# Fitting a helical minibinder to ribosomal protein bS20

A lone aspartate supplied the only acidic side chain in this site on bacterial bS20, a protein of the small ribosomal subunit. Beside it ran a hydrophobic strip, bordered by arginines and lysines. The structures and binding outcomes described here all came from computation, and none was measured.

Target sequence: MANTKQAKKRVRQAEKHRQHNASMRSMLRTYIKKVAAAITTGDQQVALSALREATPVIDSMVNKKIIHRNKAARHKSRLTAHIKKMGEQSSAAASK

Starting binder sequence: GDEDEEEEDDEELEELLEILKEFYEVAILLKKKVKDPEIKKEVREIKERIKRNIRKVEKALNQ

A model of the two together, with the target as the first chain:
């Protein structure tokens, strides 16, 4: 296995991120179920409380994923511009 | 490589978008059920915040 040190690090980081993201998605889905159940029982305060608690988690995940997406798109855009040179993918992806 | 990482990020954004739309739907349902104007106002504000996050994710996916 060429580049074993780098390959191991990338696999470990990717798995850690995947597990963390899955945990966050599971948490958000739990909030959805809690809100829906509270709506069914008519407990508006419980439903509101679950929505409140979910809001900062949603904001954090969206910002984090957008920042990660922008870093990856910027890196890909630089490579694509040199190799392909059309601005086709990179211009569409590089919106600020 | 980097292309794999970008595709994985897009898949994660699409999954997040699906979850956000579900939150938006339950927020709409709660807003309809609530009679207390103070609670209804707060639910509406949370709903709009979720909508803004949906727009952010959709914009990122369309870039």
């Amino acid at each position: 296995m060429a580049n074993t040190k780098q390959a191991k690090k990338r696999v470990r980081q990717a798995e850690k991120h995947r597990q963390h993201n899955a945990s966050m998605r599971s948490m958000l889905r739990t909030y959805i179920k809690k809100v829906a159940a509270a709506i069914t029982t008519g407990d508006q305060q419980v439903a509101l409380s679950a929505l409140r608690e979910a809001t900062p988690v949603i904001d954090s995940m969206v910002n984090k994923k957008i920042i990660h997406r922008n870093k990856a798109a910027r890196h890909k855009s630089r490579l694509t511009a040199h190799i392909k040179k059309m601005g086709e993918q990179s211009s569409a992806a590089a919106s600020k | 490589g980097d292309e794999d990482e970008e595709e994985e990020d897009d898949e994660e954004l699409e999954e997040l978008l699906e979850i956000l739309k579900e939150f938006y739907e339950v927020a709409i349902l709660l807003k309809k059920k609530v009679k207390d104007p103070e609670i209804k106002k707060e639910v509406r504000e949370i709903k709009e915040r979720i909508k803004r996050n949906i727009r952010k994710v959709e914009k990122a996916l369309n870039q």

The 63-residue binder laid two helices against the site. Each variant was made from the reference, meaning the best design up to that point. Throughout, substituted residues belong to the binder and their contact partners to the target.

## Variant 1

Ile19 went to Gln, Phe23 to Val, Leu30 to Trp and Asn53 to Trp. Ile19 had touched Arg25, Leu28 and Arg29, while Phe23 filled a pocket of Leu28, Tyr31, Ile32, Leu51, Ala54 and Ile58. Leu30 had met target Ile39 and Ala47, and Asn53 had hydrogen-bonded to Asp59.

Predicted affinity fell sharply. Both tryptophans added contacts, but Gln19 kept only Leu28 and Val23 only Ile32, suggesting that lost central packing outweighed those gains.

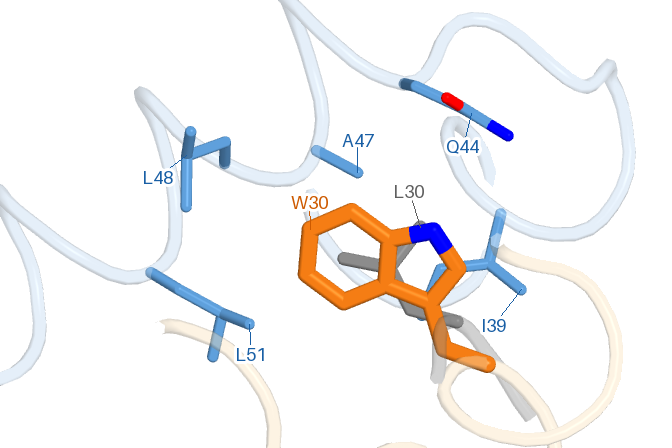
Leu30 to Trp, with the old side chain gray, the new one orange, and target Ile39, Gln44, Ala47, Leu48 and Leu51 blue. The close-ups each come from a single predicted structure, whose polar contacts are dashed; a bond that most other predictions lack is treated as absent in the text.

## Variant 2

Asp10 to Asn and Glu15 to Asp altered residues salt-bridged to Arg69 and Arg25, respectively. Predicted affinity held about level. Asp15 preserved its bridge and Asn10 only grazed Arg69, so the Arg69 bridge appeared dispensable.

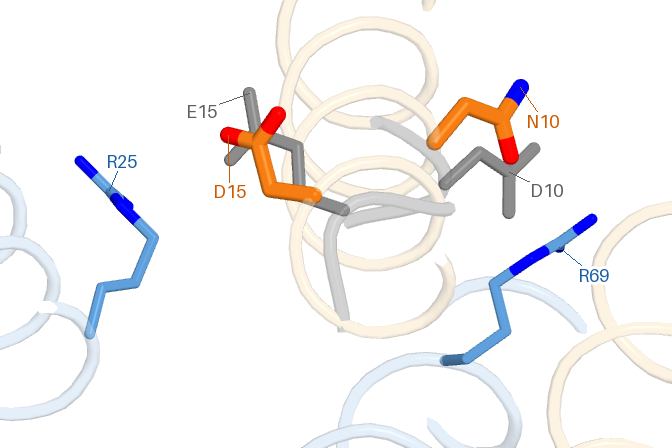
Glu15 to Asp and Asp10 to Asn, with target Arg25 and Arg69.

## Variant 3

The substitutions were Ile19 to Ala, Glu22 to Asp, Lys33 to Pro and Lys35 to Arg. Ile19 had spanned Arg25, Leu28 and Arg29, Glu22 had touched Ile32, and both lysines lay near Gln44.

The predicted effect was negative. Ala19 reached only Leu28, and Pro33 lost contact with target Ile39. Reduced packing or proline's strain on the helix could have been responsible.

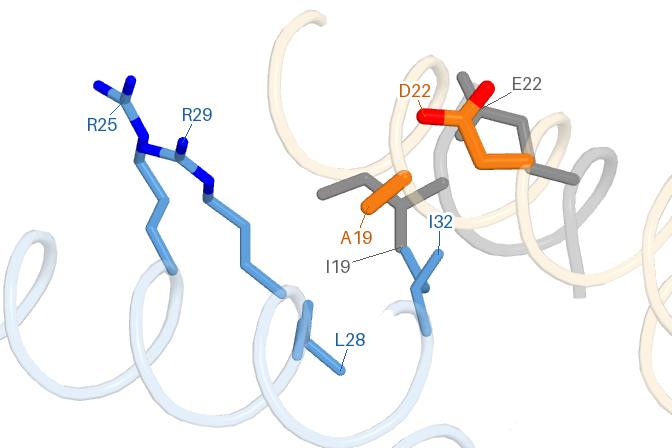
Ile19 to Ala and Glu22 to Asp, with target Arg25, Leu28, Arg29 and Ile32.

## Variant 4

Phe23 to Met changed the pocket residue, alongside Leu29 to Phe and Lys33 to Arg near target Ile39, and Lys56 to Gln against Val62 and Ile66. Predicted affinity hardly moved. Met23 retained Ile32, Leu51 and Ile58, and Phe29 settled against target Ile39. Flexible methionine probably spanned enough of the pocket, although the other substitutions may have compensated.

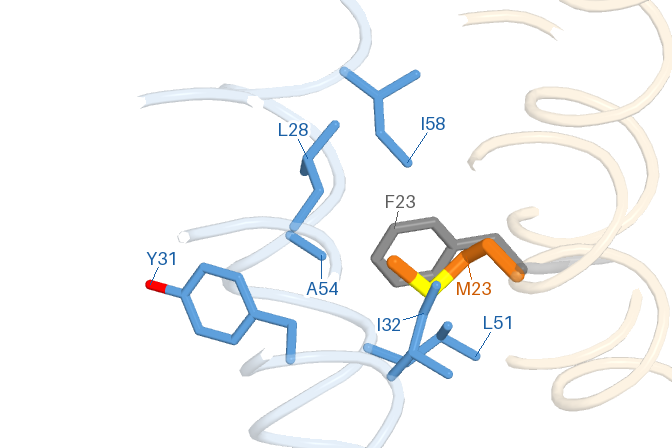
Phe23 to Met among target Leu28, Tyr31, Ile32, Leu51, Ala54 and Ile58.

## Variant 5

Asp2 became His, Asp10 Glu, Arg49 Tyr and Gln63 Ile. Asp10 had paired with Arg69 and Arg49 with Asp59, while the other two only brushed the target. The predicted effect was neutral. Tyr49 hydrogen-bonded to Asp59 and the Thr55 backbone, perhaps offsetting the loss of both salt bridges.

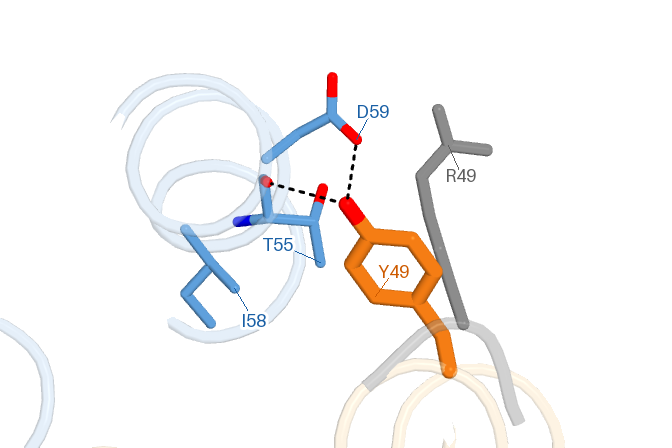
Arg49 to Tyr beside target Thr55, Ile58 and Asp59.

## Variant 6

Ile19 to Thr, Phe23 to Leu and Leu30 to Ile changed residues lying along the hydrophobic strip, and Glu42 to Arg replaced the partner of Arg52. Predicted affinity fell. Ile30 gained contacts, but Thr19 kept only Leu28, Leu23 kept only Ile32 and Ile58, and the Arg52 bridge disappeared. Thinner central packing was again a plausible cause.

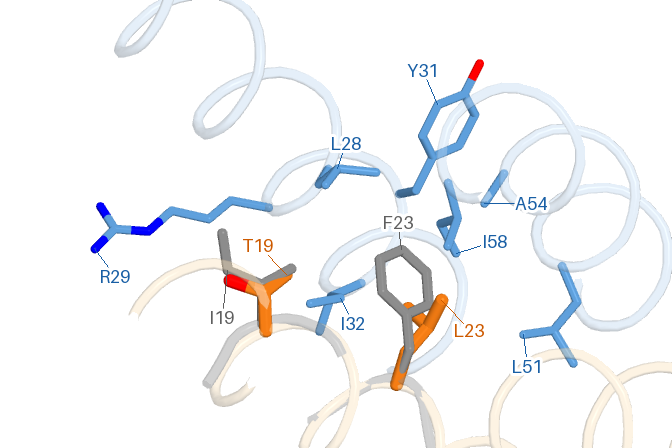
Phe23 to Leu and Ile19 to Thr, with target residues including Leu28, Arg29, Ile32 and Ile58.

## Variant 7

This variant combined Glu12 to Arg, Ile19 to Val, Phe23 to Trp and Glu42 to Tyr. The glutamates had paired with Lys65 and Arg52, and both hydrophobic residues had touched Leu28.

A large fall in predicted affinity followed. Arg12 sat near the similarly charged Lys65, Val19 lost Arg25 and Arg29, and Trp23 exchanged Leu28 for Val35. Repulsion and a poorer central fit may both have contributed.

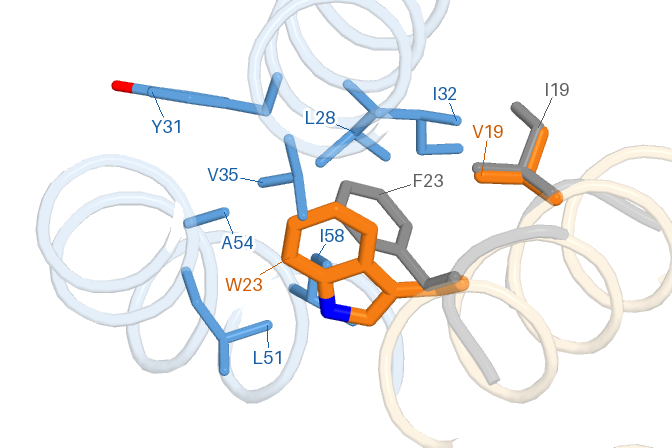
Phe23 to Trp and Ile19 to Val, with target residues including Leu28, Tyr31 and Val35.

## Variant 8

Binder Ile39 went to Phe and Glu42 to Asn. Both had rested on Leu48, with Glu42 also bridging to Arg52. Predicted affinity was essentially unchanged. Phe39 additionally reached Gln44 and Gln45, whereas Asn42 released Arg52. Either that bridge mattered little or the new packing balanced it.

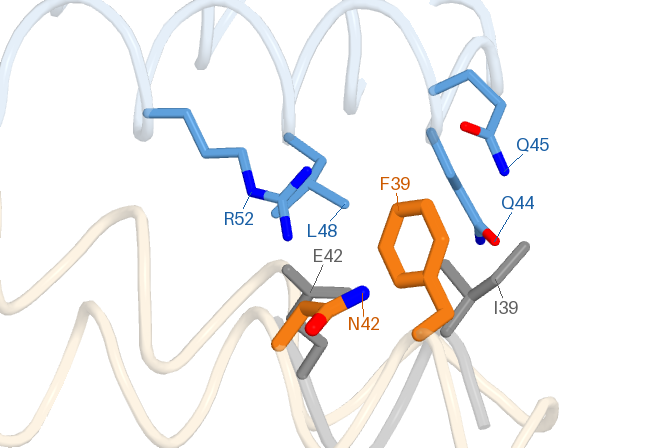
Binder Ile39 to Phe and Glu42 to Asn, with target Gln44, Gln45, Leu48 and Arg52.

## Variant 9

Leu20 to Met and Val34 to Thr changed residues touching Ile58 and Gln44, respectively. There was no appreciable predicted effect. Met20 extended to Val62 and Thr34 hydrogen-bonded to Gln44, interactions apparently worth about as much as the originals.

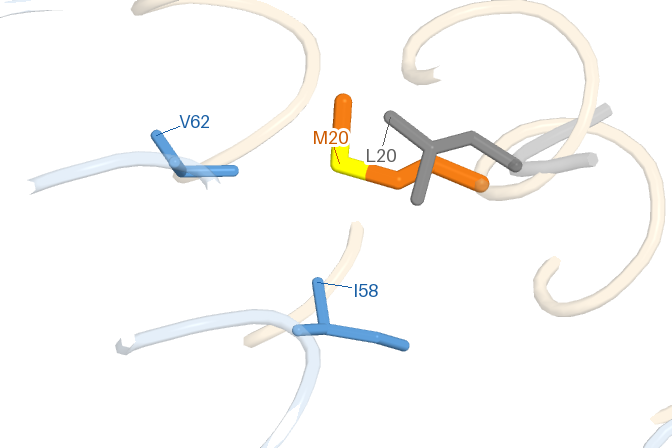
Leu20 to Met beside target Ile58 and Val62.

## Variant 10

Gly1, which had no stable contact, went to Ser, and Asp10, the partner of Arg69, went to Asn. Predicted affinity rose, and this variant became the reference. Asn10 replaced the salt bridge with a hydrogen bond, while Ser1 stayed free. The contacts did not explain the gain, particularly as Asn10 had brought none in variant 2.

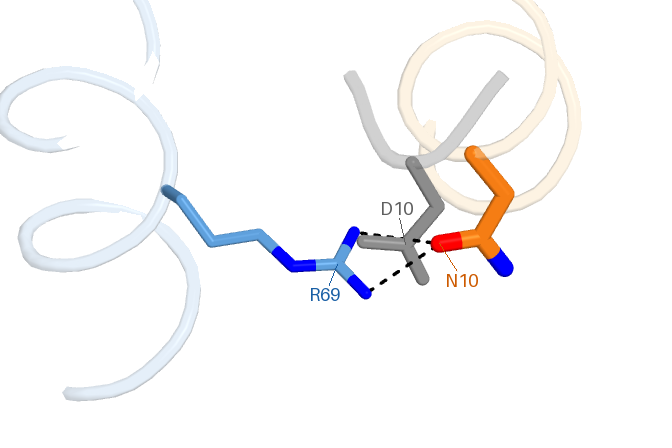
Asp10 to Asn beside target Arg69.

## Variant 11

The new reference received Glu6 to Met, Phe23 to Trp, Glu42 to Leu and Ile46 to Val. The glutamates had paired with Lys76 and Arg52, and Phe23 and Ile46 had shared Leu51.

The predicted effect was strongly negative. Both bridges vanished, Val46 lost Arg52, and Trp23 again shifted from Leu28 to Val35. Tryptophan may have been too bulky for the pocket, though it was never tested alone.

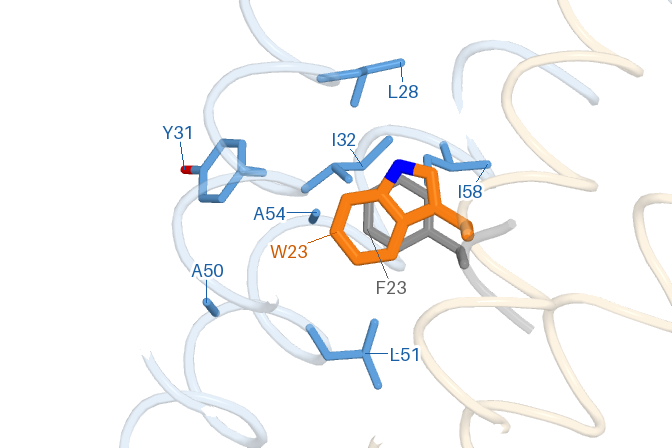
Phe23 to Trp among target residues including Leu28, Tyr31, Ile32 and Leu51.

## Variant 12

Leu20, resting on Ile58, went to Tyr, and binder Ile39, now only skimming Gln45 and Leu48, went to Val. Predicted affinity dropped. Tyr20 touched Ile58 and Val62 and hydrogen-bonded to their backbones, while Val39 remained marginal. Accommodating a large polar ring may have cost more than those bonds returned.

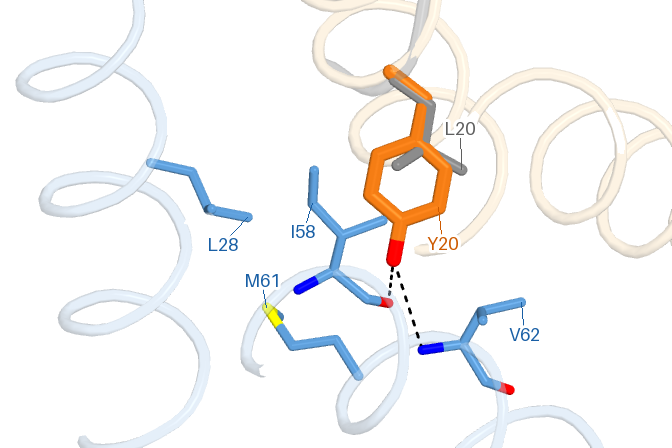
Leu20 to Tyr with target Leu28, Ile58, Met61 and Val62.

## Variant 13

Glu5 to Asn changed a residue without a lasting partner, and Ala60 to Trp one whose backbone hydrogen-bonded to Arg69. The pair lowered predicted affinity. Trp60 kept that bond and added packing against Ile66, Arg69 and Asn70, so the contacts left the decline unexplained.

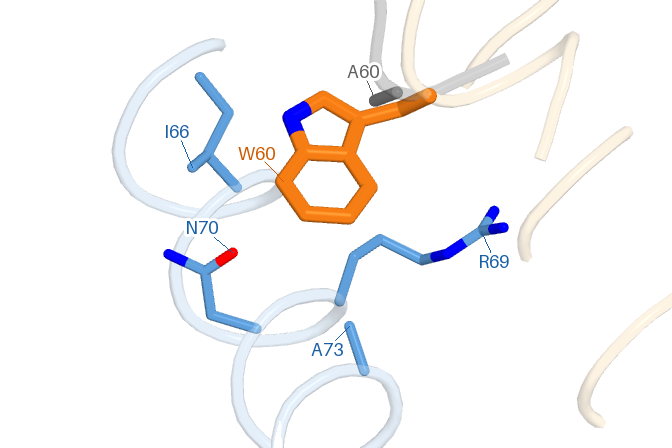
Ala60 to Trp with target Ile66, Arg69, Asn70 and Ala73.

## Variant 14

Glu15 to Ala, Glu42 to Leu and Arg49 to Ile replaced the partners of Arg25, Arg52 and Asp59. Leu30, against target Ile39 and Ala47, went to Phe.

Predicted affinity stayed about where it was. All three bridges went, but Phe30 added Gln44, Leu48 and Leu51, and binder Glu12 switched from Lys65 to Arg25. These ion pairs therefore seemed replaceable.

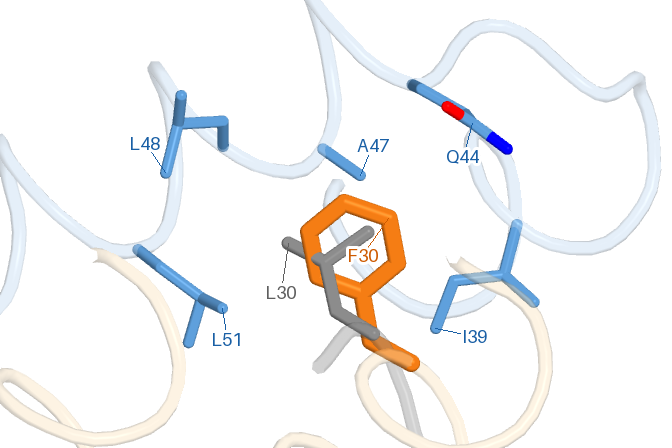
Leu30 to Phe with target Ile39, Gln44, Ala47, Leu48 and Leu51.

## Variant 15

Glu5 went to Ser, Glu12 to Ala, Leu16 to Gln and Arg49 to Pro. Glu12 and Arg49 had paired with Lys65 and Asp59, and Leu16 had covered Met61 and Val62.

Together they had a negative predicted effect. Both bridges were lost, and Gln16 hydrogen-bonded to the Met61 backbone but left Val62. An amide on hydrophobic surface and a proline within a helix were both likely liabilities.

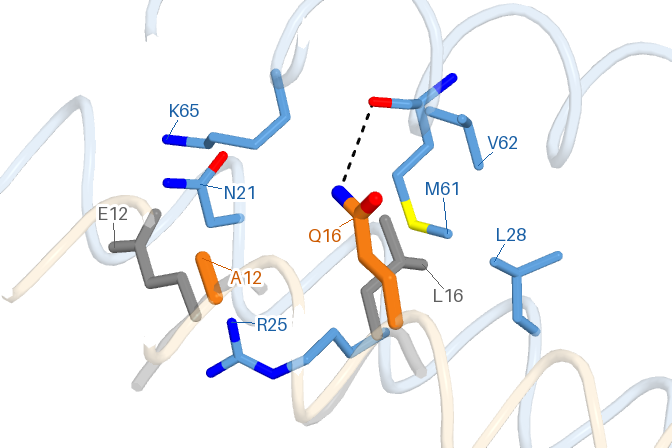
Leu16 to Gln and Glu12 to Ala, with target residues including Met61, Val62 and Lys65.

## Variant 16

Phe23 to Val in the pocket came with Ala27 to Thr near Leu51, Leu30 to Ile against Ala47, and Arg49 to Phe opposite Asp59. Predicted affinity fell steeply. Ile30 and Phe49 broadened their packing, yet Val23 touched only Ile32. As in variant 1, gains elsewhere apparently could not make up for an underfilled pocket.

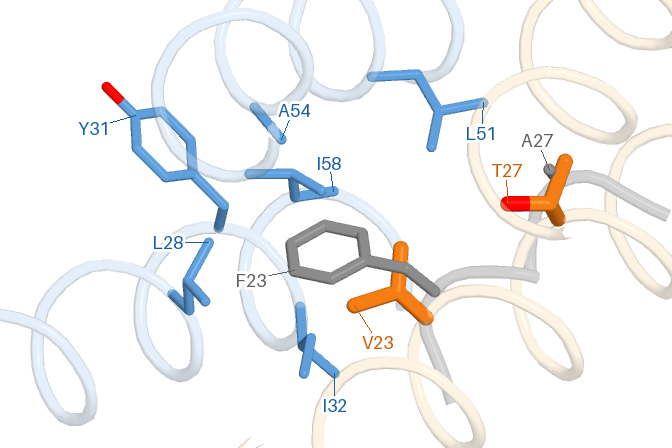
Phe23 to Val and Ala27 to Thr, with target residues including Ile32, Leu51 and Ile58.

## Variant 17

The substitutions were Glu6 to Ile, Glu11 to Ala, Glu15 to Lys and Ile28 to Ser. Glu6 had paired with Lys76 and Glu15 with Arg25, while the others had no persistent contacts.

The predicted effect was positive, and all four passed into the reference. Ile6 lay against Ala72, Ala73 and Lys76, and binder Asp2 and Asp9 gained contacts with target His75 and His68, respectively. Closer seating of this helix end may have outweighed placing Lys15 near the positive Arg25, but no substitution was isolated.

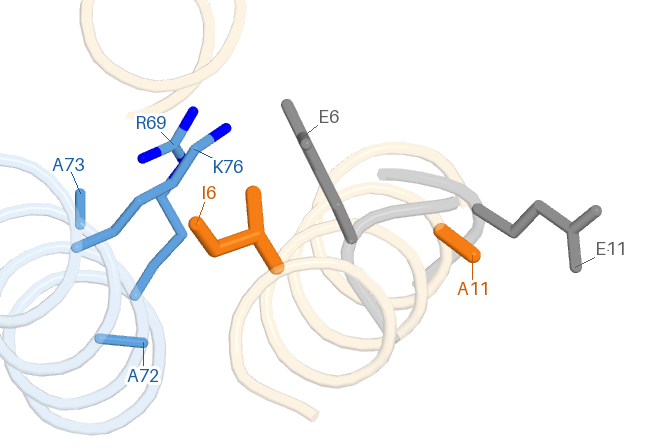
Glu6 to Ile and Glu11 to Ala, with target Arg69, Ala72, Ala73 and Lys76.

## Variant 18

Leu13, lying against Lys65 and Arg69, went to Tyr, and Glu18, salt-bridged to Arg29, went to Arg. Predicted affinity declined. Tyr13 kept its neighbors and hydrogen-bonded to the Lys65 backbone, but Arg18 disengaged, and binder Asp2, Ile6 and Asp9 each lost an interaction. The charge reversal or a disturbed helix end could have accounted for the fall.

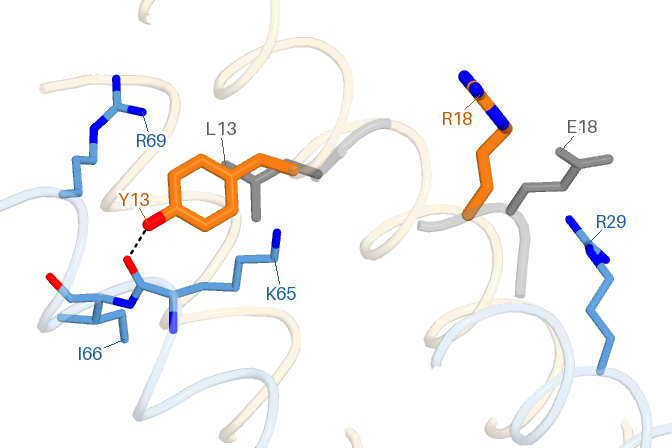
Leu13 to Tyr and Glu18 to Arg, with target Arg29, Lys65, Ile66 and Arg69.

## The final design and what the target favored

Variant 17 was the best overall, with a confidently modelled interface and predicted affinity far above the start. It carried Gly1 to Ser, Glu6 to Ile, Asp10 to Asn, Glu11 to Ala, Glu15 to Lys and Ile28 to Ser.

Final binder sequence: SDEDEIEEDNAELEKLLEILKEFYEVASLLKKKVKDPEIKKEVREIKERIKRNIRKVEKALNQ

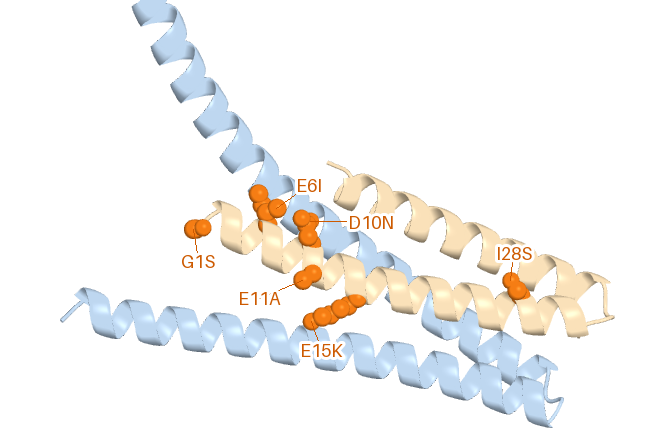
The final complex, with the target pale blue, the binder pale orange and side chains that differ from the start as orange spheres.

Because substitutions always came in groups, preferences at single positions remained inferences. The predictions favored an intact hydrophobic center on the binder: Phe23 in the pocket around target Ile32, Leu51 and Ile58, Ile19 on Leu28, Leu16 on Met61 and Val62, and Leu20 on Ile58. Methionine was tolerated at binder positions 20 and 23. Toward the binder's amino terminus, the favored design placed hydrophobic Ile6 against Ala72 and Ala73 and neutral Asn10 beside Arg69. Salt bridges from binder positions 15, 42 and 49 were negotiable, even the one to the lone Asp59, while an acid at 18 facing Arg29 seemed worth keeping.

The predictions argued against Val, Leu or Trp at binder position 23, smaller or polar residues at 19, Gln at 16, Tyr at 20, prolines within helices, and arginine at 12, 18 or 42, opposite the target's basic rim. Extra contacts elsewhere never rescued predicted affinity once Ile19 was replaced or the pocket was left largely empty.